User: The target is a 3D domain-containing protein from Bacillus: MKTGWFHENDQWYYLDANNGGAMVTGWNRTDGKMNYFKDNGQWINTRELTVTATAYTNDPAENGYKPGQHVYTKMGDDLTANPNLKVIAVDPSVIPLGSKVYVEGYGIAEARDTGGAIKGNKIDVFISSKQESSNWGRQTVKIYVLPKN

The starting nanobody, numbered sequentially along its chain, is: QVQLVESGGGLVQAGGSLRLSCAASGRTDGLEAVGWYRQAPGKQRELVAAILRYGPTVYGDFVKGRFTISRGNAKNTVYLQMNSLSVEDTAVYYCAAQLPSDIPLFIFGPDDMDYWGQGTQVTVSS

Modelled complex:
């Protein structure tokens, strides 16, 4: 039974030895790196970065806005109505807005926000819980960026 | 300084349409959002729609698909197309704009906007 990396028609695929050689799709940690595979199994190389990551919340008290106000990402996502969204703030010159990413310790997310203090190899992860946001703190993590189209 | 000038208000029959325009002048580079607010007599000013620097739009819940915000080709003009108007839409409509901040997130309360226009009256008759 064939398992591991497979090259056909100028494309790479991965067959999971721990799942009967089934073709992998989606985000998958392969050879120590987070990789992405299309629905047809085609491998997409991700761009790896090391970033400083902090966290931010939708809490009015933390960000100086009034109780009852909705807050939105710079791309228009309503974080008050959707507190479980997995989004990050980025420097768009480093990580384009709309990029799909995997952030170590945070998970699968999308770059949908910005801020004047978020520049270079720095990101801010959205965490609606104050306690979990504080527990995140400030840490150095790897992020894997899926290229746009 | 940024100056905002509204136009396109007026009297319209219920069920009708209006298109409001907001012309921005001055240092308009880098505005993070431009939007429309309205204030009916005895009510607080409320968000109608905003268009964000990167293109996305947000709408107040009462809009329910009836209004559309867009940018003009000249980039310094923002339009509000209002369809299916009802008496409840009667208000003064204000253009407003927001400058960039250091933190992530937008908020669209009236106190969070940096520049305001003079307003244009929209009156919907039954």

All structures and effects on binding here come from computation, not experiment.

In the first step, is the nanobody's P104Y variant predicted to bind more strongly than the start?

Model: No, it is predicted to be far weaker. P104, in CDR3, nestles against the target's Y56, A89, D113 and D124, and with tyrosine there is no reliable model of the complex. The site probably fits a compact ring and lacks room for a large one, and proline may also hold the loop in shape. The start remains the current lead.

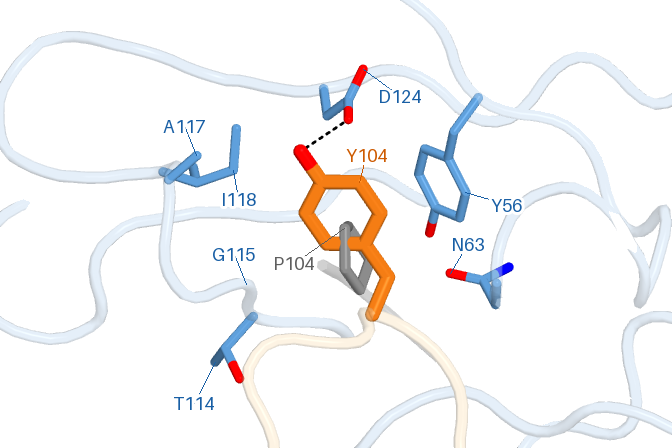
P104Y is shown with the old side chain in gray, the new one in orange and target residues, including Y56 and D124, in blue. In every panel, a dashed line is a polar contact in that particular model; the text goes by what most predictions agree on, which may be fewer bonds.

User: Can you tell me whether predicted binding gets worse or better with L105R?

Model: Far worse, most likely, so the swap is dropped. L105 in CDR3 rests on the target's Y56 and V71, and its backbone hydrogen bonds to target D113. The arginine variant cannot be placed with confidence. A long, charged side chain seems ill suited to this largely nonpolar pocket.

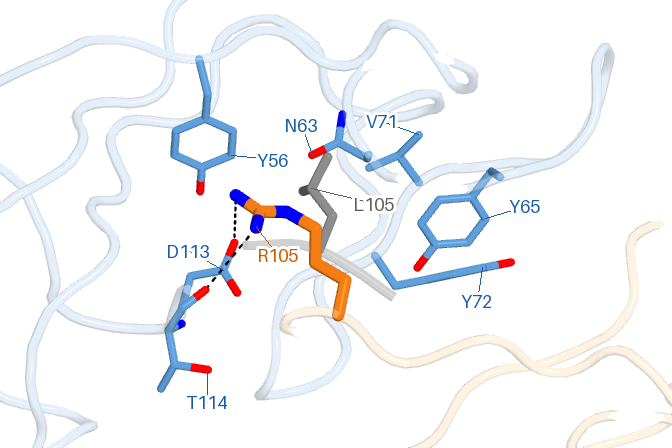
L105R is shown with target residues Y56, V71 and D113.

User: Would P56A hurt the binder's grip on the target?

Model: No, it is predicted to improve it. The binder's P56, in CDR2, lies against target M75, whereas alanine only grazes M75 and neighboring G76. The contacts do not explain the gain, though removing proline may relax the loop. This variant becomes the current lead.

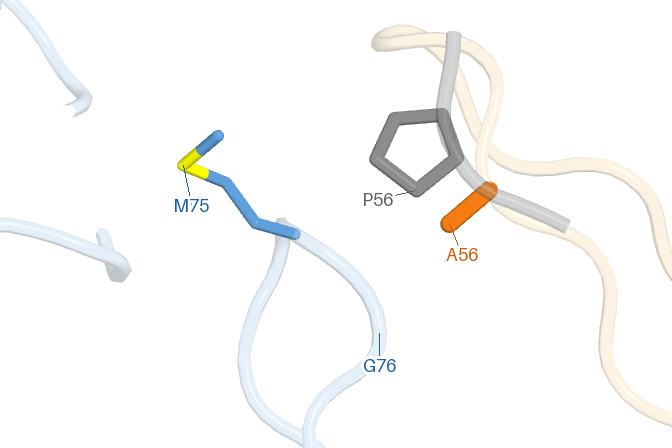
P56A is shown with target residues M75 and G76.

User: Is the D112G version a better binder than the current lead?

Model: No, they are predicted to be on par, so D112 stays. This CDR3 aspartate brushes target Q69, and glycine brushes target Y65. Elsewhere, the binder's L52 gains contact with target K74, and its L105 with target E62 and N63, while its V58, I103 and P104 lose contacts. These shifts may offset one another.

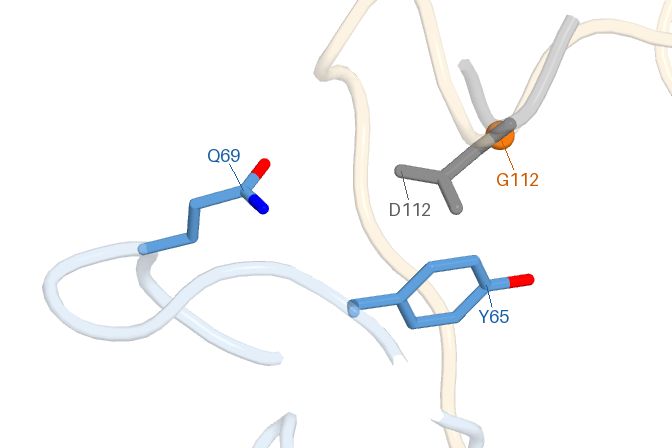
D112G is shown with target residues Y65 and Q69.

User: Is the I107F variant a stronger binder than the current lead?

Model: No, it is modelled as equivalent and is set aside. Both side chains at this CDR3 position lie against the target's Y65 and V71. The patch apparently accepts an aromatic ring without rewarding it, and a new hydrogen bond from binder D112 to target Q69 brings no evident benefit.

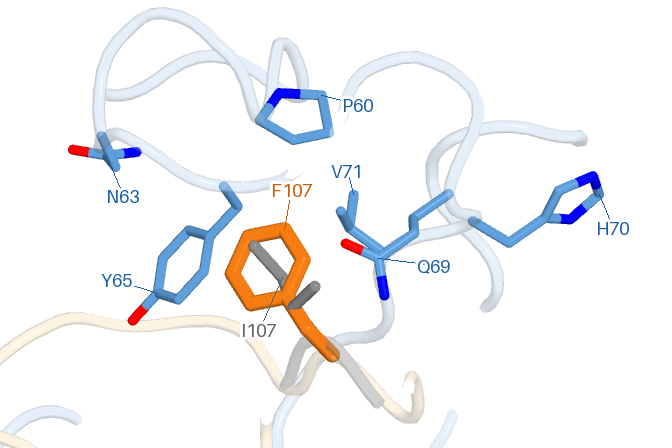
I107F is shown with target residues Y65, Q69 and V71.

User: Does binding get worse or better with F106V?

Model: Far better, according to the prediction. With either residue, this CDR3 position forms a backbone-to-backbone hydrogen bond with target Y72 and leans on target K74, so the contacts leave the gain unexplained. Valine is smaller and beta-branched, and may favor the extended backbone that this pairing needs. F106V joins P56A in the current lead.

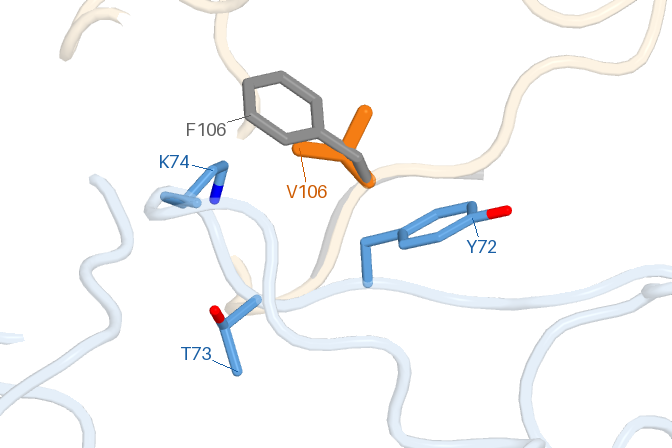
F106V is shown with target residues Y72, T73 and K74.

User: Would D102E weaken the binder's hold?

Model: No, predicted binding holds steady, and D102 is retained. Both CDR3 residues touch target G116 and pair their backbone with that of target G116 and A117. Glutamate adds a hydrogen bond to the A117 backbone, but that may gain little over bonding with water.

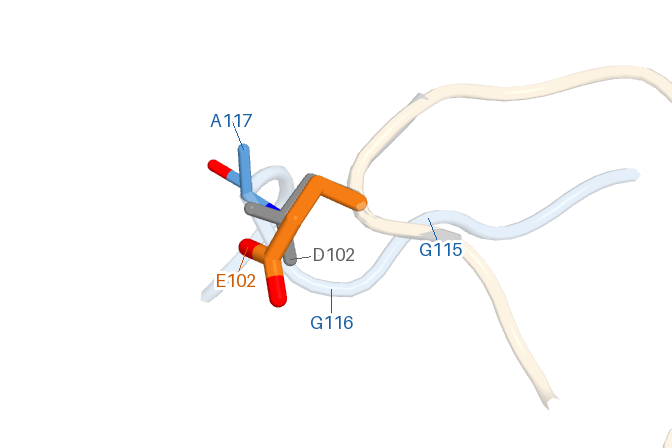
D102E is shown with target residues G115, G116 and A117.

User: For the next step, is the I103S version a better binder than the current lead?

Model: Yes, it is predicted to be the better binder, and it is carried forward. Serine keeps this CDR3 position's backbone hydrogen bond to target K74. The binder's E32 gains a salt bridge with K74, and its V106 settles against target Y72. Meanwhile, its S101 and D102 lose backbone bonds to target G116 and A117 respectively, and its P104 leaves target A89. The smaller side chain may let the loop reseat more favorably.

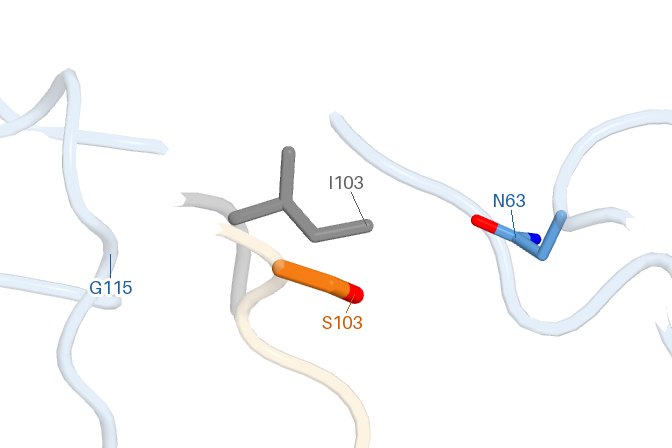
I103S is shown with target residues N63 and G115.

User: Does the V58I variant bind more strongly than the current lead?

Model: No, the two are computed to be equivalent, so V58 stays. Either CDR2 side chain sits on target Y72, which valine seems to cover well enough. A new backbone hydrogen bond from binder G109 to target Q69 makes no clear difference.

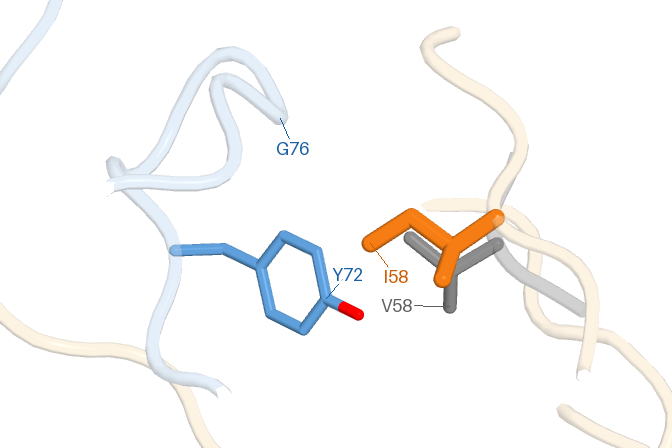
V58I is shown with target residues Y72 and G76.

User: Can you tell me whether binding gets worse or better with L105N?

Model: It is expected to get worse, so leucine is kept. In the current lead, L105 contacts the target's Y56, N63 and V71. Asparagine retains V71 and hydrogen bonds to target Y65 and the backbone of target T57, while the binder's S101 and P104 also gain contacts. These additions probably fail to repay the cost of taking a polar amide out of water.

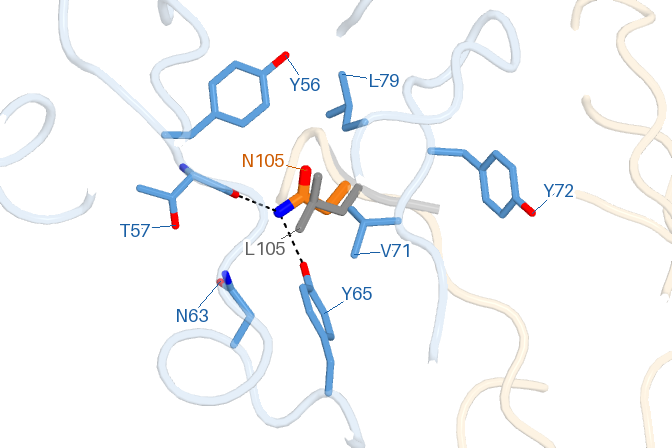
L105N is shown with target residues Y56, T57, Y65 and V71.

User: Would L105F hurt the binder's grip?

Model: Yes, it is predicted to weaken binding and is dropped. Phenylalanine keeps leucine's partners and also reaches the target's N58 and L79, but binder V106 no longer rests against target Y72. The ring may crowd the pocket and displace its neighbor, so touching more of the target need not mean a better fit.

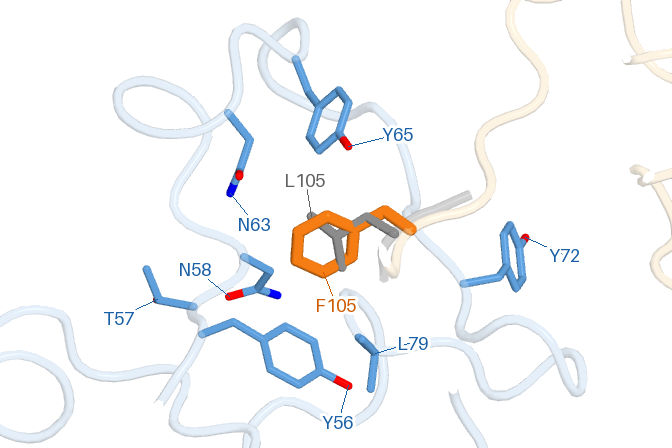
L105F is shown with target residues Y56, N58, Y72 and L79.

User: Is the D111S version better than the current lead?

Model: No, the prediction puts them on par, and the lead is unchanged. D111 in CDR3 only skims target K66, and serine has no lasting contact with the target. Such a glancing meeting of opposite charges probably contributes little.

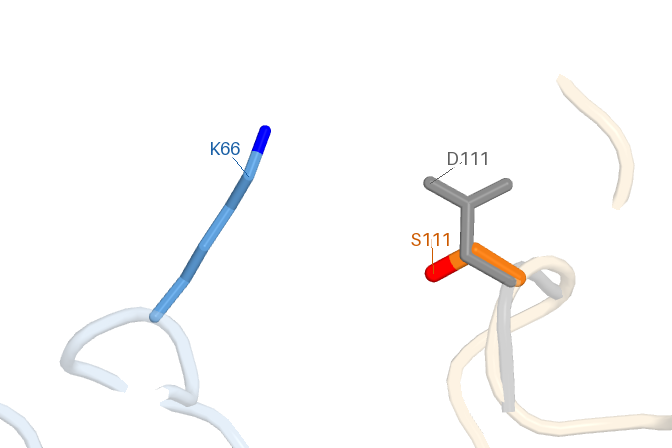
D111S is shown with target residue K66.

User: Is the L105A variant a stronger binder than the current lead?

Model: No, it is predicted to be equivalent, so leucine stays. Alanine gives up the packing against target Y56, N63 and V71 but makes a backbone hydrogen bond to target D113. The binder's S101 and D102 regain backbone bonds to target G116 and A117, and its L52 meets target K74, which may compensate. Taken with arginine, asparagine and phenylalanine, this suggests that the pocket tolerates being underfilled better than it tolerates charge, polarity or bulk.

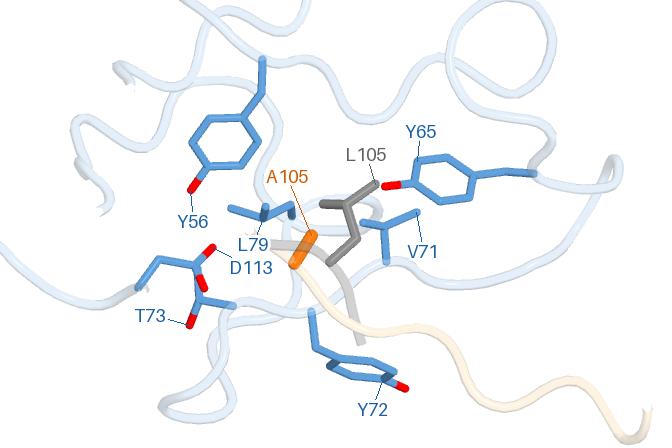
L105A is shown with target residues Y56, V71 and D113.

User: Does binding get worse or better with I107T?

Model: Most likely neither, by the prediction, and I107 remains. Threonine preserves the contacts with target Y65 and V71 and adds target Q69. Since phenylalanine is also tolerated, this position seems permissive about both size and polarity.

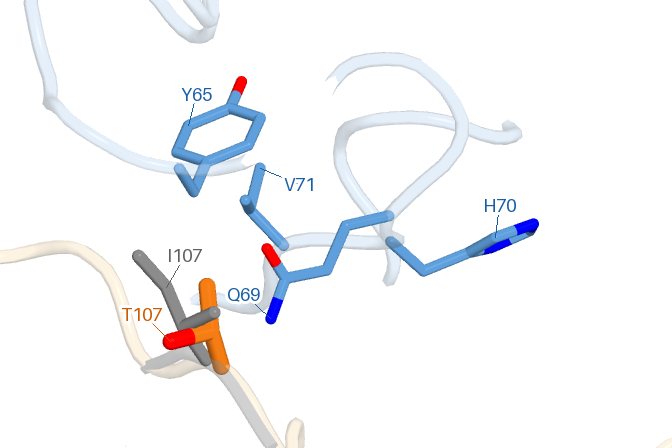
I107T is shown with target residues Y65, Q69 and V71.

User: Would D112L loosen the binder's hold on the target?

Model: No, binding is expected to hold steady, and the swap is not kept. Leucine trades aspartate's faint touch on target Q69 for packing against target Y65. With glycine also neutral, this looks like a rim position where the side chain matters little.

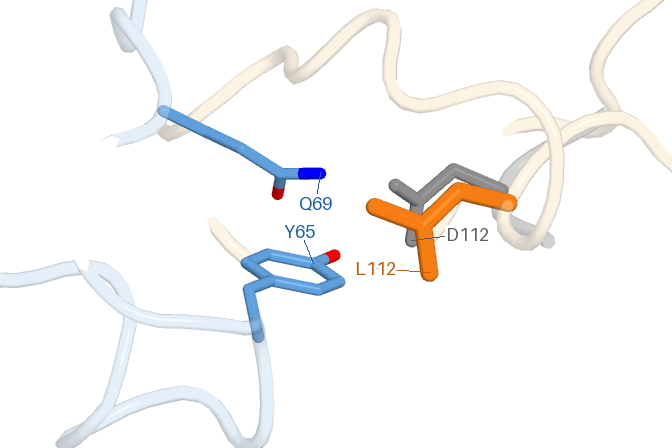
D112L is shown with target residues Y65 and Q69.

User: In the next step, does L52I make a better binder than the current lead?

Model: No, they are modelled as comparable, so L52 stays. Both isomers at this CDR2 position just reach the target's T73, K74 and G76, probably too loosely for the placement of the branch to matter.

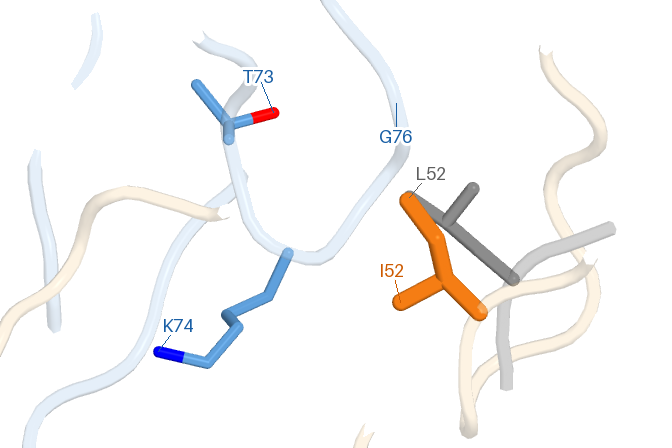
L52I is shown with target residues T73, K74 and G76.

User: Is the S101M variant stronger than the current lead?

Model: No, its predicted binding is equivalent, and serine is retained. Methionine keeps this CDR3 position's backbone hydrogen bond to target K74 and adds packing against target Y65. The cost of ordering a flexible side chain may cancel that benefit.

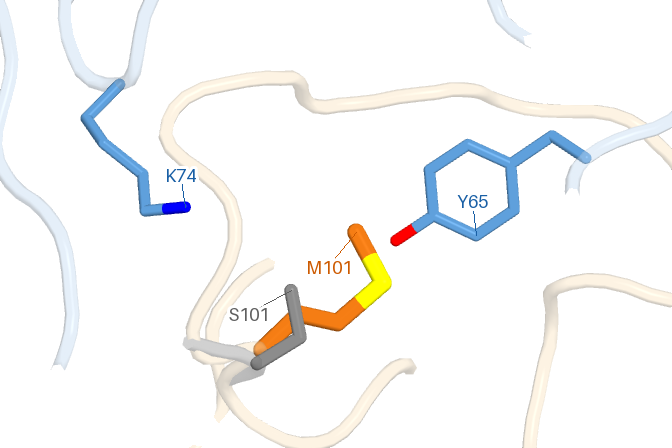
S101M is shown with target residues Y65 and K74.

User: Can you tell me whether D102H makes binding worse or better?

Model: The prediction suggests neither, so D102 stays. Histidine, like aspartate, lies against target G116 and pairs with its backbone. Together with the glutamate result, this suggests that the position works mainly through its main chain.

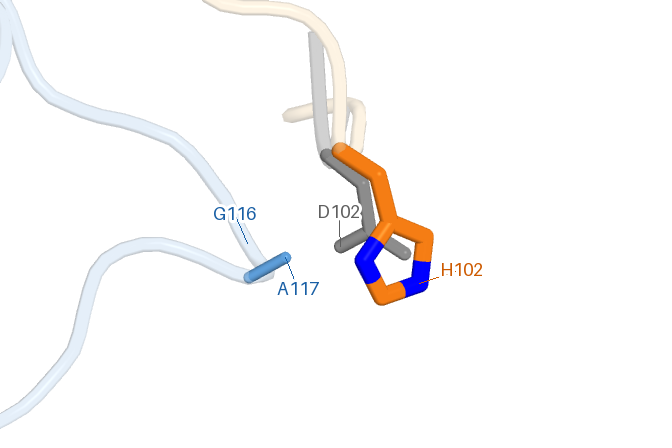
D102H is shown with target residues G116 and A117.

User: Which design ranks best overall, and what does this target want from a binder?

Model: The best design carries P56A, F106V and I103S, and is predicted to bind far better than the start. Its sequence is: QVQLVESGGGLVQAGGSLRLSCAASGRTDGLEAVGWYRQAPGKQRELVAAILRYGATVYGDFVKGRFTISRGNAKNTVYLQMNSLSVEDTAVYYCAAQLPSDSPLVIFGPDDMDYWGQGTQVTVSS

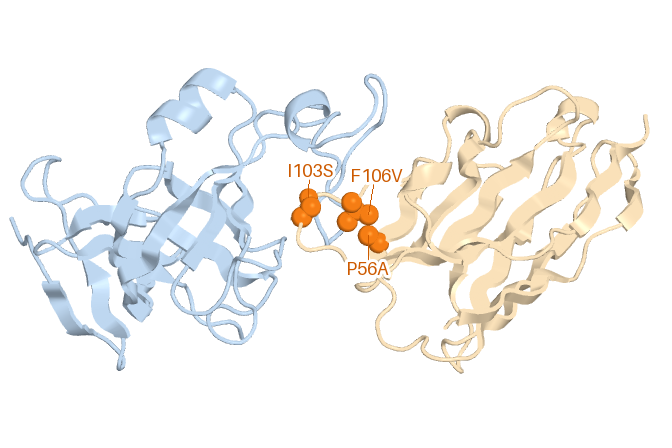
The whole final complex is shown with the target in pale blue, the binder in pale orange and the side chains that differ from the start as orange spheres.

The interface is modelled with confidence, and CDR3 carries most of it. The binder's D102 and V106 pair backbone to backbone with target G116 and Y72 respectively, and the backbones of its S101 and S103 bond to target K74. Binder P104 rests on target Y56, binder L105 on target Y56, N63 and V71, and binder I107 on target Y65 and V71. Around this core, the binder's V58 and F108 cover target Y72, its Y54 meets target K74 and L97, and its E32 forms a salt bridge with K74. No swap tests E32, Y54 or F108.

On the binder, the predictions favor compact side chains: proline at 104, a nonpolar leucine or alanine at 105, serine over isoleucine at 103, alanine over proline at 56 and, above all, valine over phenylalanine at 106. They disfavor tyrosine at 104 and charged, polar or bulky aromatic residues at 105. The swaps tried at 52, 58, 101, 102, 107, 111 and 112 leave predicted binding about the same, even when they add contacts. What the predictions seem to reward is a CDR3 that fits without crowding and lays its backbone against the target.